A tryptophan on one of the target's strands lies where a strand and a helix of the starting binder meet. The target is PHLOEM PROTEIN 2-LIKE A9-like, from malvids, possibly just one domain of it, and the binder is a 73-residue miniprotein. Every structure and binding outcome here is computed, and none is measured.

Target: MKQNRRQWNGTRSNDPVELVQVCWLEVTGSVEVKHGKKYQIGFKISLKADAFGWGGCPVFMMAKLGKKGKYTSRKMKPLDHLGKEAAEIPDEKVEILVPEQGENQLYFGLYEVWNGKWKGGLLIHHAFIREVK

Starting binder: MAKKAENPLYVPDGEVVEVIVPAIERSDDEIYVGFRIKVMAVRTSSKAEIKEHLKRYSLLDEEIVEELLEELE

The predicted pose of the binder on its target:
């Protein structure tokens, strides 16, 4: 397996990342959150009219508190139901309650790493966390 | 916001590409968080190859990887 690594610095302007041609998708991040709060985690995405390969490919959303915490996972229906209007995923919200003390580093991920098909035309606009009142 | 150059991500066959997207926006109750996108061109690969890639490149523990691989059809 060859390994090439790039670092993007220009996405601060709200331009989405376009997955033009990929066959493995792993999106990960982490962020410090406040104790005693509940958060929704998600992504804002859309599909171009010429998107392909997303049918039949279940995607998983995963989240945990602390590096050694247990994952909450959500299997999503294939993303080919989405259209050109940006929409939040997962449809069934993923929420995490942050305890009053202890781990407050939230780790999250979006995974399609099981189907070796070429996929393209997916736009990732942003990842978000949102406090639930 | 005016559009600038698009951020296309291509993966040549047999390669791994990683992109880091920084956090860009906050409010009192919502954060647009930074994230890393990792993609690779592993077409029609066995569960063993997929598992090896996940162990090498992902945040997931090996035990969780195996559970998820068993849930796929």
């Amino acid at each position: 397996m060859k390994q090439n690594r790039r670092q993007w610095n220009g996405t601060r302007s709200n331009d989405p990342v376009e997955l033009v041609q990929v066959c493995w998708l792993e999106v990960t991040g982490s962020v410090e959150v406040k104790h005693g709060k509940k958060y929704q985690i998600g992504f804002k995405i859309s599909l171009k009219a010429d998107a392909f390969g997303w049918g039949g490919c279940p995607v998983f959303m995963m989240a945990k508190l602390g590096k050694k915490g247990k994952y909450t996972s959500r299997k999503m229906k294939p993303l080919d139901h989405l259209g050109k209007e940006a929409a939040e995923i997962p449809d069934e919200k993923v929420e995490i309650l942050v305890p009053e003390q202890g781990e407050n580093q939230l780790y999250f991920g979006l995974y399609e790493v099981w189907n070796g098909k070429w996929k393209g035309g997916l736009l990732i606009h942003h990842a978000f966390i949102r406090e639930v009142k | 916001m005016a559009k600038k150059a698009e951020n296309p991500l291509y993966v040549p066959d047999g390669e791994v590409v990683e992109v880091i997207v920084p956090a860009i926006e906050r409010s009192d109750d919502e954060i647009y968080v930074g994230f890393r996108i990792k993609v690779m061109a592993v077409r029609t690969s066995s569960k063993a190859e997929i598992k090896e890639h996940l162990k090498r490149y992902s945040l997931l523990d090996e035990e969780i990887v195996e559970e998820l691989l068993e849930e796929l059809e």

Each variant makes substitutions in the binder and is compared with the baseline, the best design so far.

Consider P8L+E18L. Binder Pro8 grazes target Glu18 and Val20, while binder Glu18 forms a salt bridge with target Arg5 and a backbone bond with Arg6. Which way would predicted binding move? Downward, and the model cannot place this variant reliably. Leucine cannot pair with arginine's charge, a plausible cost, though P8L may contribute.

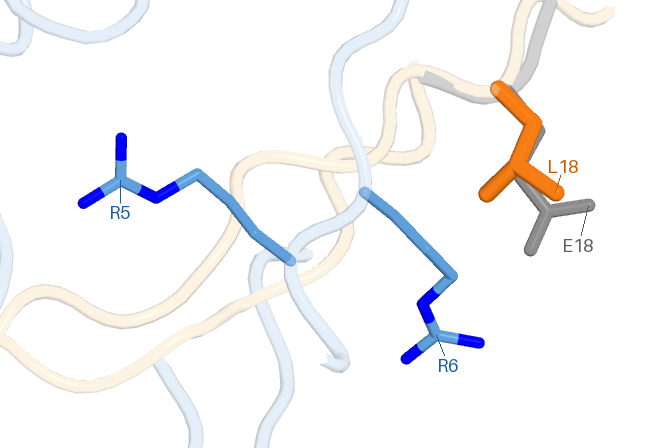
E18L is shown by target Arg5 and Arg6, with the old side chain gray, the new one orange and the target blue. Dashes in these pictures mark polar contacts in a single prediction; the description keeps to bonds found in a majority of the models.

In V16Y+L72Q, the binder's strand residue Val16 touches target Met1, Gln3 and Asn4, and its helical Leu72 rests on target Pro58, Phe60 and Trp114. Should we expect binding to change? The prediction stays about level. Tyrosine only brushes the target and glutamine keeps just Trp114, so the original packing seems dispensable.

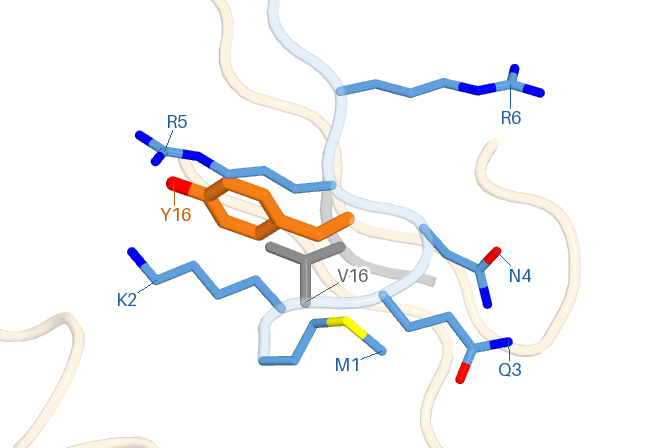
V16Y is shown along target Met1 through Arg6.

Binder Leu60, in a loop, lies against target Met62, Tyr71 and Tyr111. If L60F were the only difference, would predicted binding remain the same? Yes, roughly. The ring trades target Tyr71 for Lys64, Phe108 and Gly109, suggesting room for either hydrophobic shape.

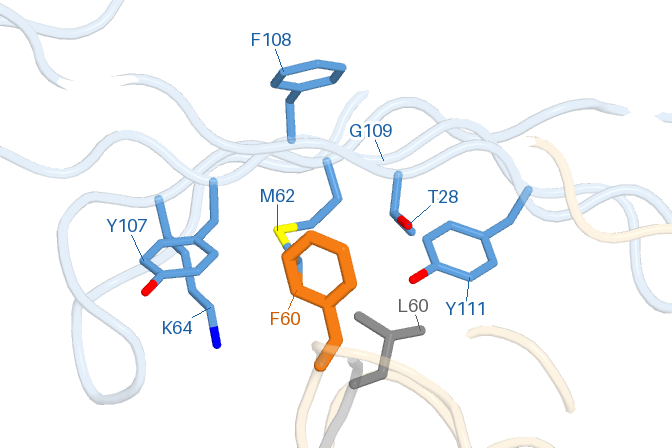
L60F is shown with target residues including Met62, Lys64, Phe108 and Tyr111.

Suppose the baseline acquires N7V+I24L+T44G. Binder Asn7 packs by target Trp8 and hydrogen-bonds to the Pro16 backbone, binder Ile24 grazes target Thr11 and Asn14, and binder Thr44 makes a backbone bond to target Gly116. Where does predicted binding go? Far down, with no dependable pose. Valine lacks asparagine's polar amide and glycine may loosen its loop, but their effects cannot be separated.

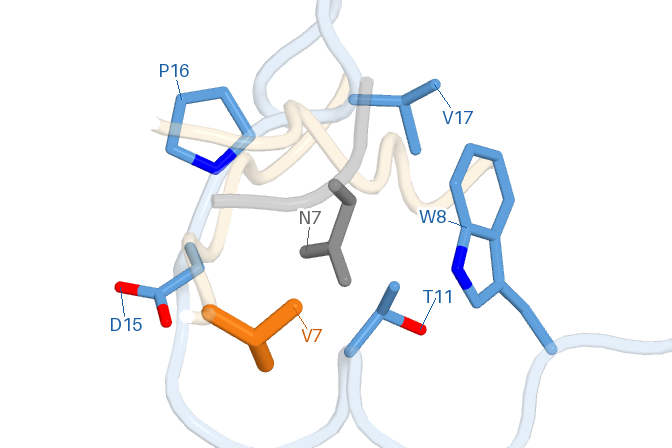
N7V, laid onto the baseline's pose, is shown near target Trp8, Thr11 and Pro16.

Binder Tyr32 lies on a strand against target His126 and Phe128. Would Y32M leave predicted binding intact? It would, more or less. Methionine keeps His126 while binder Glu30 picks up target Phe128, so an aromatic ring appears optional.

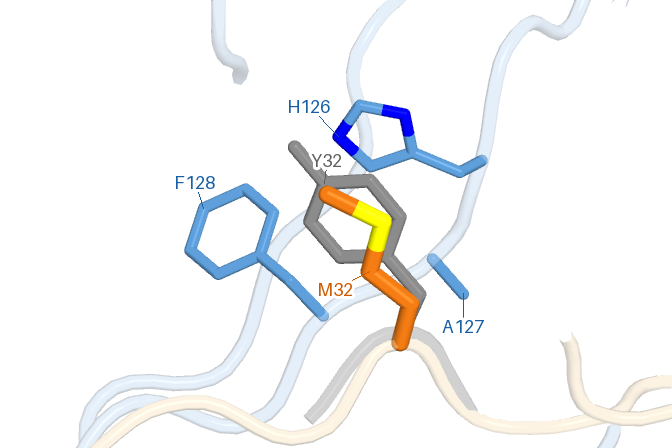
Y32M is shown beside target His126, Ala127 and Phe128.

Binder Val11 makes a backbone bond with target Gln21 and touches Val22, while binder Val19 leans on target Trp8. With V11K+V19A, would predicted binding hold steady? No, it falls, and the pose becomes uncertain. A charge beside a hydrophobic contact could be responsible, as could less cover for the tryptophan.

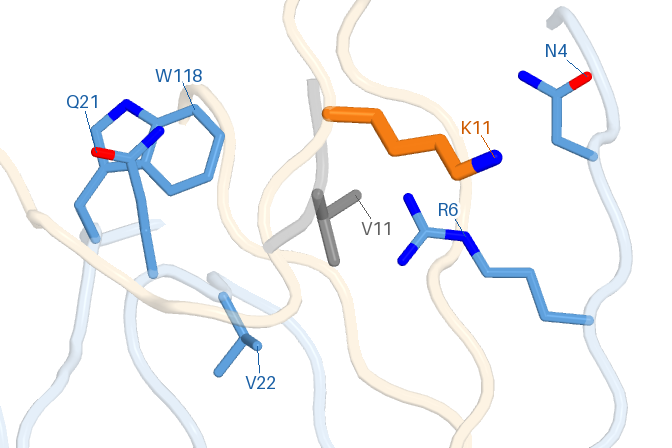
V11K, laid onto the baseline's pose, is shown near target Gln21 and Val22.

Now take G34P+R36L. Binder Gly34, in a loop, brushes target Gly29 and Phe108, and the strand residue Arg36 makes a backbone bond to target Thr28. Which direction does the prediction take? Upward, making this the new baseline. Leucine keeps the backbone bond and proline makes only light contact, while binder Val33 gains target Gly29. Proline may stiffen the approach to the strand, though neither substitution is tested alone.

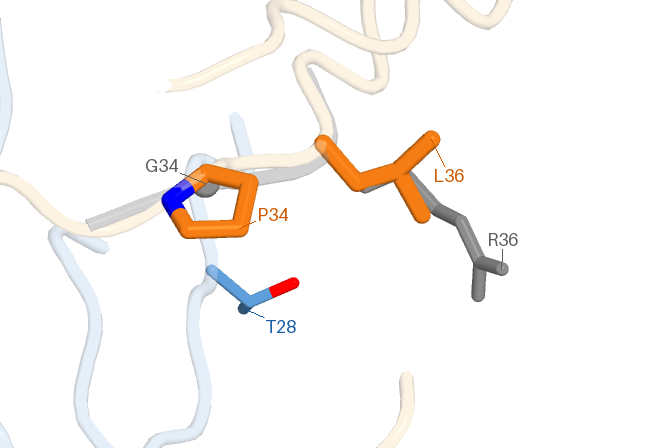
G34P and R36L are shown with target Thr28.

In E18A+P22L+R43K, binder Glu18 starts out hydrogen-bonded to target Gln3 and paired with Arg5. Binder Pro22 has no lasting contact, and binder Arg43 rests on target Trp118. Should we expect a change? Yes, predicted binding drops sharply and no reliable pose emerges. A second setback involving binder Glu18 points toward its salt bridge, although other substitutions accompany it both times.

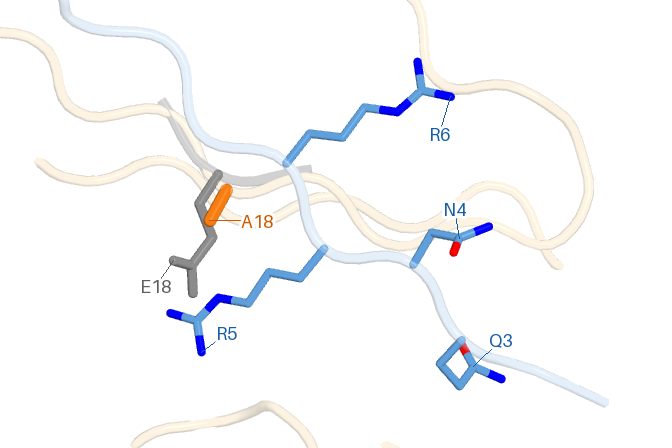
E18A is shown by target Gln3, Asn4, Arg5 and Arg6.

Binder Arg43 sits in a loop, its side chain against target Trp118. If R43E were the only difference, would predicted binding remain the same? No, it increases, and the substitution joins the baseline. Glutamate keeps the packing and adds a hydrogen bond to that tryptophan. An acceptor probably suits this spot, and the acid may also be more comfortable near target Lys117.

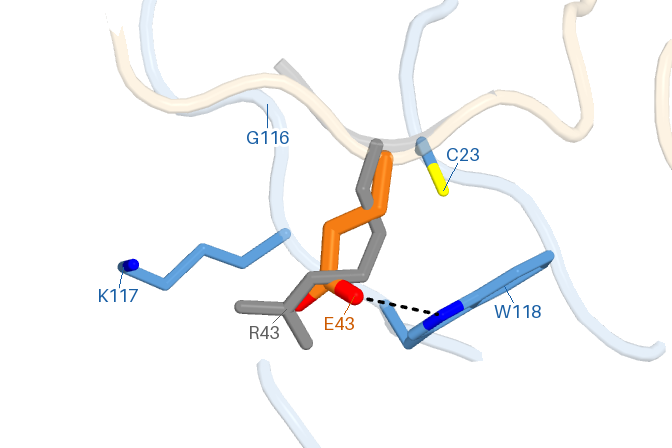
R43E is shown with target Cys23, Gly116, Lys117 and Trp118.

The binder's strand residue Ile37 nestles against target Val17, Leu19 and Ile124. Where would I37V take predicted binding? Essentially nowhere, so isoleucine stays. Valine makes only glancing contacts, suggesting that this patch tolerates one less carbon.

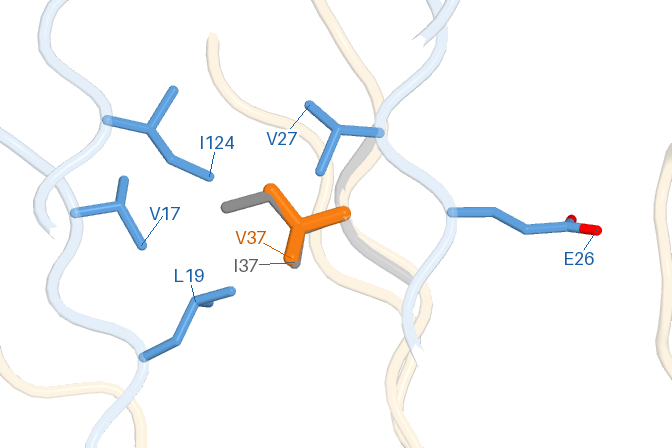
I37V is shown among target Val17, Leu19, Glu26, Val27 and Ile124.

Consider K4P+D29I+V33M. Binder Lys4 grazes target Asp15, and binder Asp29 lightly meets target Ile129 through Glu131. Binder Val33 sits among target Gly29, Val31, Phe108, Ala127 and Phe128. Does predicted binding survive intact? No, it worsens greatly. Proline makes no stable contact, isoleucine adds a backbone bond to target Glu131, and methionine exchanges target Gly29 for Ile129. Binder Met40 loses a backbone bond to target Trp24, so the pairing may be disturbed, but the culprit is unclear.

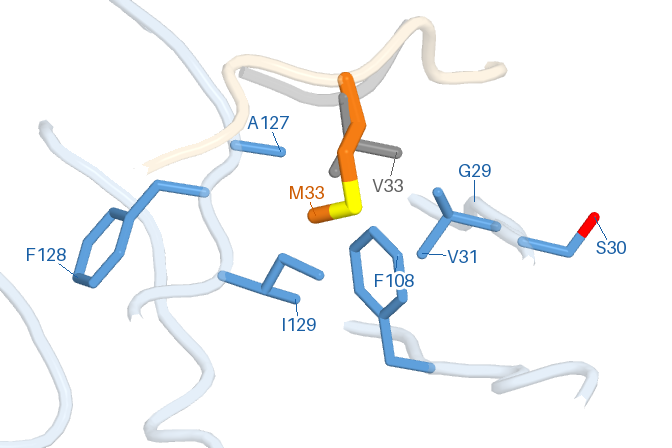
V33M is shown with target residues including Val31, Phe108, Ala127 and Ile129.

Binder Asn7 makes backbone bonds with target Pro16 and Glu18, binder Tyr10 touches target Val20, and binder Leu36 pairs with target Thr28. Would N7P+Y10P+L36R leave the prediction unchanged? No, it falls steeply and the pose shifts. Arginine keeps the Thr28 bond, but both prolines lose contact, and binder Leu9 loses its backbone bonds to target Glu18 and Val20. Proline has no backbone NH and restricts the chain's shape, which likely disrupts this loop's pairing.

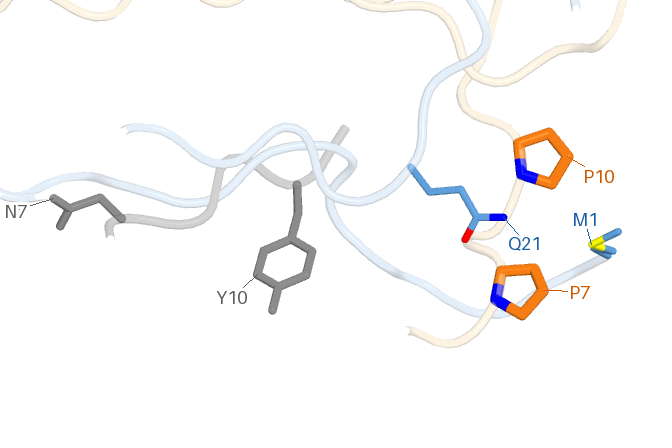
N7P and Y10P are shown with target Met1 and Gln21, the old binder laid onto the new pose.

Suppose the baseline acquires A5M+K38Y+L54W. Binder Ala5 brushes target Asp15, binder Lys38 lies on target Trp24 and pairs with the Glu26 backbone, and the binder's helical Leu54 touches target Val113. Which way does predicted binding move? Far downward. Methionine finds no steady partner, tyrosine packs against target Glu26, and the new tryptophan reaches target Trp24, Val113 and Trp114. Binder Met40 again loses its backbone bond to target Trp24, so the added bulk may crowd the strand.

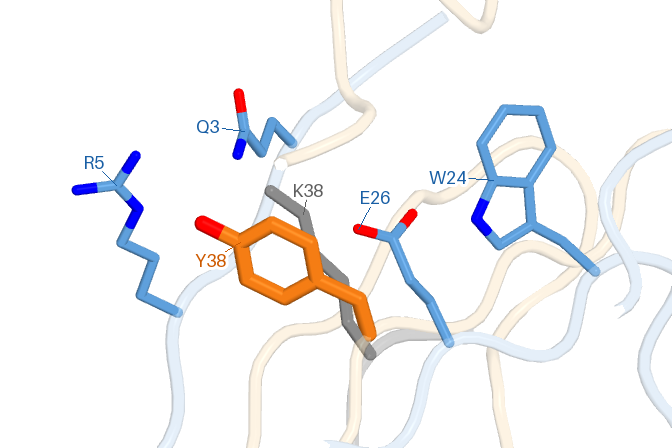
K38Y is shown with target Gln3, Arg5, Trp24 and Glu26.

Binder Val42, in a loop, touches only target Met1. Should we expect V42K to matter? Yes, the prediction is much worse, with no trustworthy pose. That small contact hardly explains it, but a long cation may fit poorly near target Lys117 and Lys119.

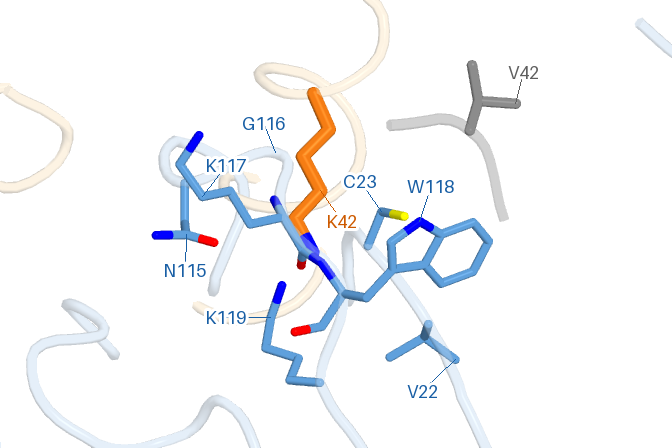
V42K, laid onto the baseline's pose, is shown near target Cys23, Lys117, Trp118 and Lys119.

Binder Leu59 touches target Thr28 and bonds through its backbone to Glu26, while binder Leu72 meets target Pro58, Phe60, Lys75 and Trp114. With L59M+L72Y, would predicted binding remain the same? No, it decreases. Methionine keeps its contacts, whereas tyrosine loses Phe60 and Lys75. Since the variant with glutamine at 72 gives up Phe60 harmlessly, tyrosine's bulk or the methionine is a likelier cause.

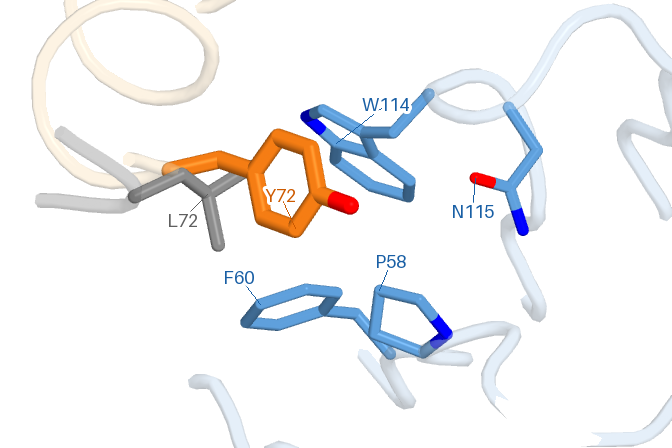
L72Y is shown with target Pro58, Phe60, Trp114 and Asn115, the old binder laid onto the new pose.

Binder Ala5 sits in the opening loop, just grazing target Asp15. Which way would A5I push predicted binding? Neither way, appreciably, and alanine stays. Isoleucine reaches target Trp8 while nearby hydrogen bonds rearrange, apparently with no net benefit.

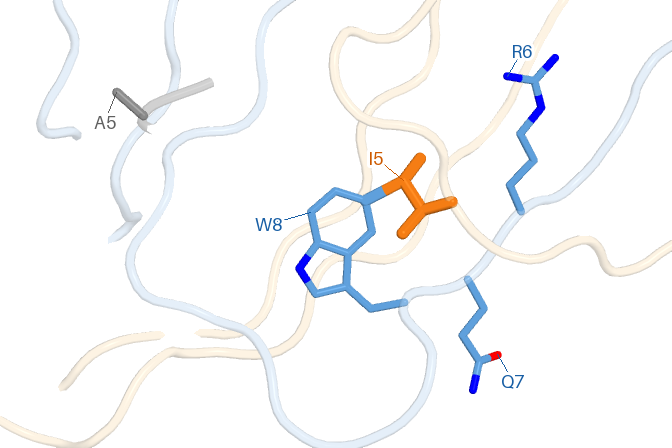
A5I is shown by target Arg6, Gln7 and Trp8, the old binder laid onto the new pose.

Consider A23G+H53L+L68V. The binder's loop residue Ala23 has no lasting contact. On its helices, His53 touches target Met1 and Leu68 lies on target Phe60, Met62 and Trp114. Should we expect binding to change? Yes, the prediction improves greatly, and all three substitutions are kept. Glycine stays clear of the target, leucine brushes target Met1 and Trp24, and valine retains Phe60 and Trp114. Binder Ile50 gains target Asn115 and binder Leu54 gains target Trp114, so the helices may settle better, though no single substitution can take credit.

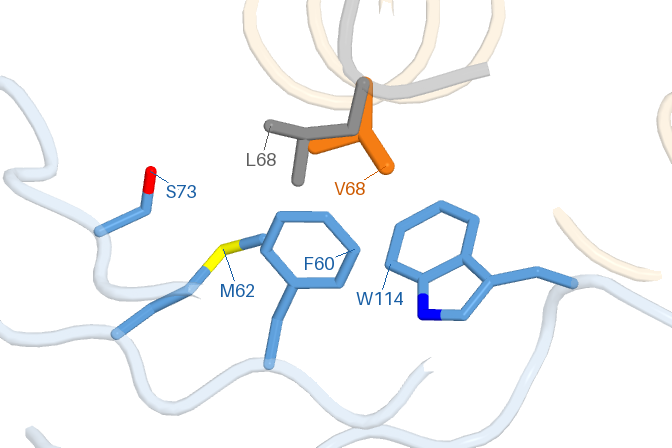
L68V is shown with target Phe60, Met62, Ser73 and Trp114.

This variant is the best overall, carrying G34P+R36L+R43E+A23G+H53L+L68V. Its modelled interface is confident, and it is predicted to bind far better than the start.

Final binder: MAKKAENPLYVPDGEVVEVIVPGIERSDDEIYVPFLIKVMAVETSSKAEIKELLKRYSLLDEEIVEEVLEELE

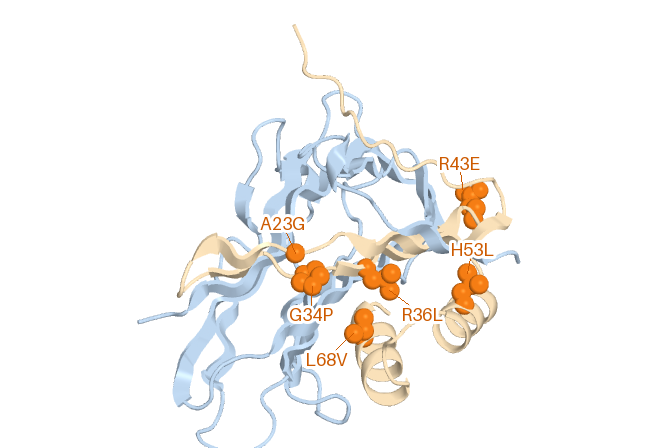
The final complex shows the target pale blue, the binder pale orange and the changed side chains as orange spheres.

The predictions favor a binder that pairs backbone to backbone with this target. Binder positions 7 and 9 follow target Glu18 and Val20, positions 15 to 21 follow the target's opening stretch, 29 to 33 follow target Ala127 to Glu131, and 36 to 40 follow target Cys23 to Thr28. Along these segments, the final model seats hydrophobic side chains at binder 33, 35, 37 and 39, and it comes with proline at 34 and leucine at 36.

Among polar groups, the predictions favor glutamate at binder 43 beside target Trp118, the only gain traced to a single substitution. Less certainly, they favor keeping binder Glu18 by target Arg5 and Asn7 in the opening loop. Around target Phe60 and Trp114, moderate aliphatic side chains at binder 54 and 68 look suitable, while binder 32, 37 and 60 allow some latitude.

The clearest thing the predictions disfavor is lysine at binder 42. From combined substitutions, they also caution against prolines at 7 and 10 and against large rings at 38, 54 and 72.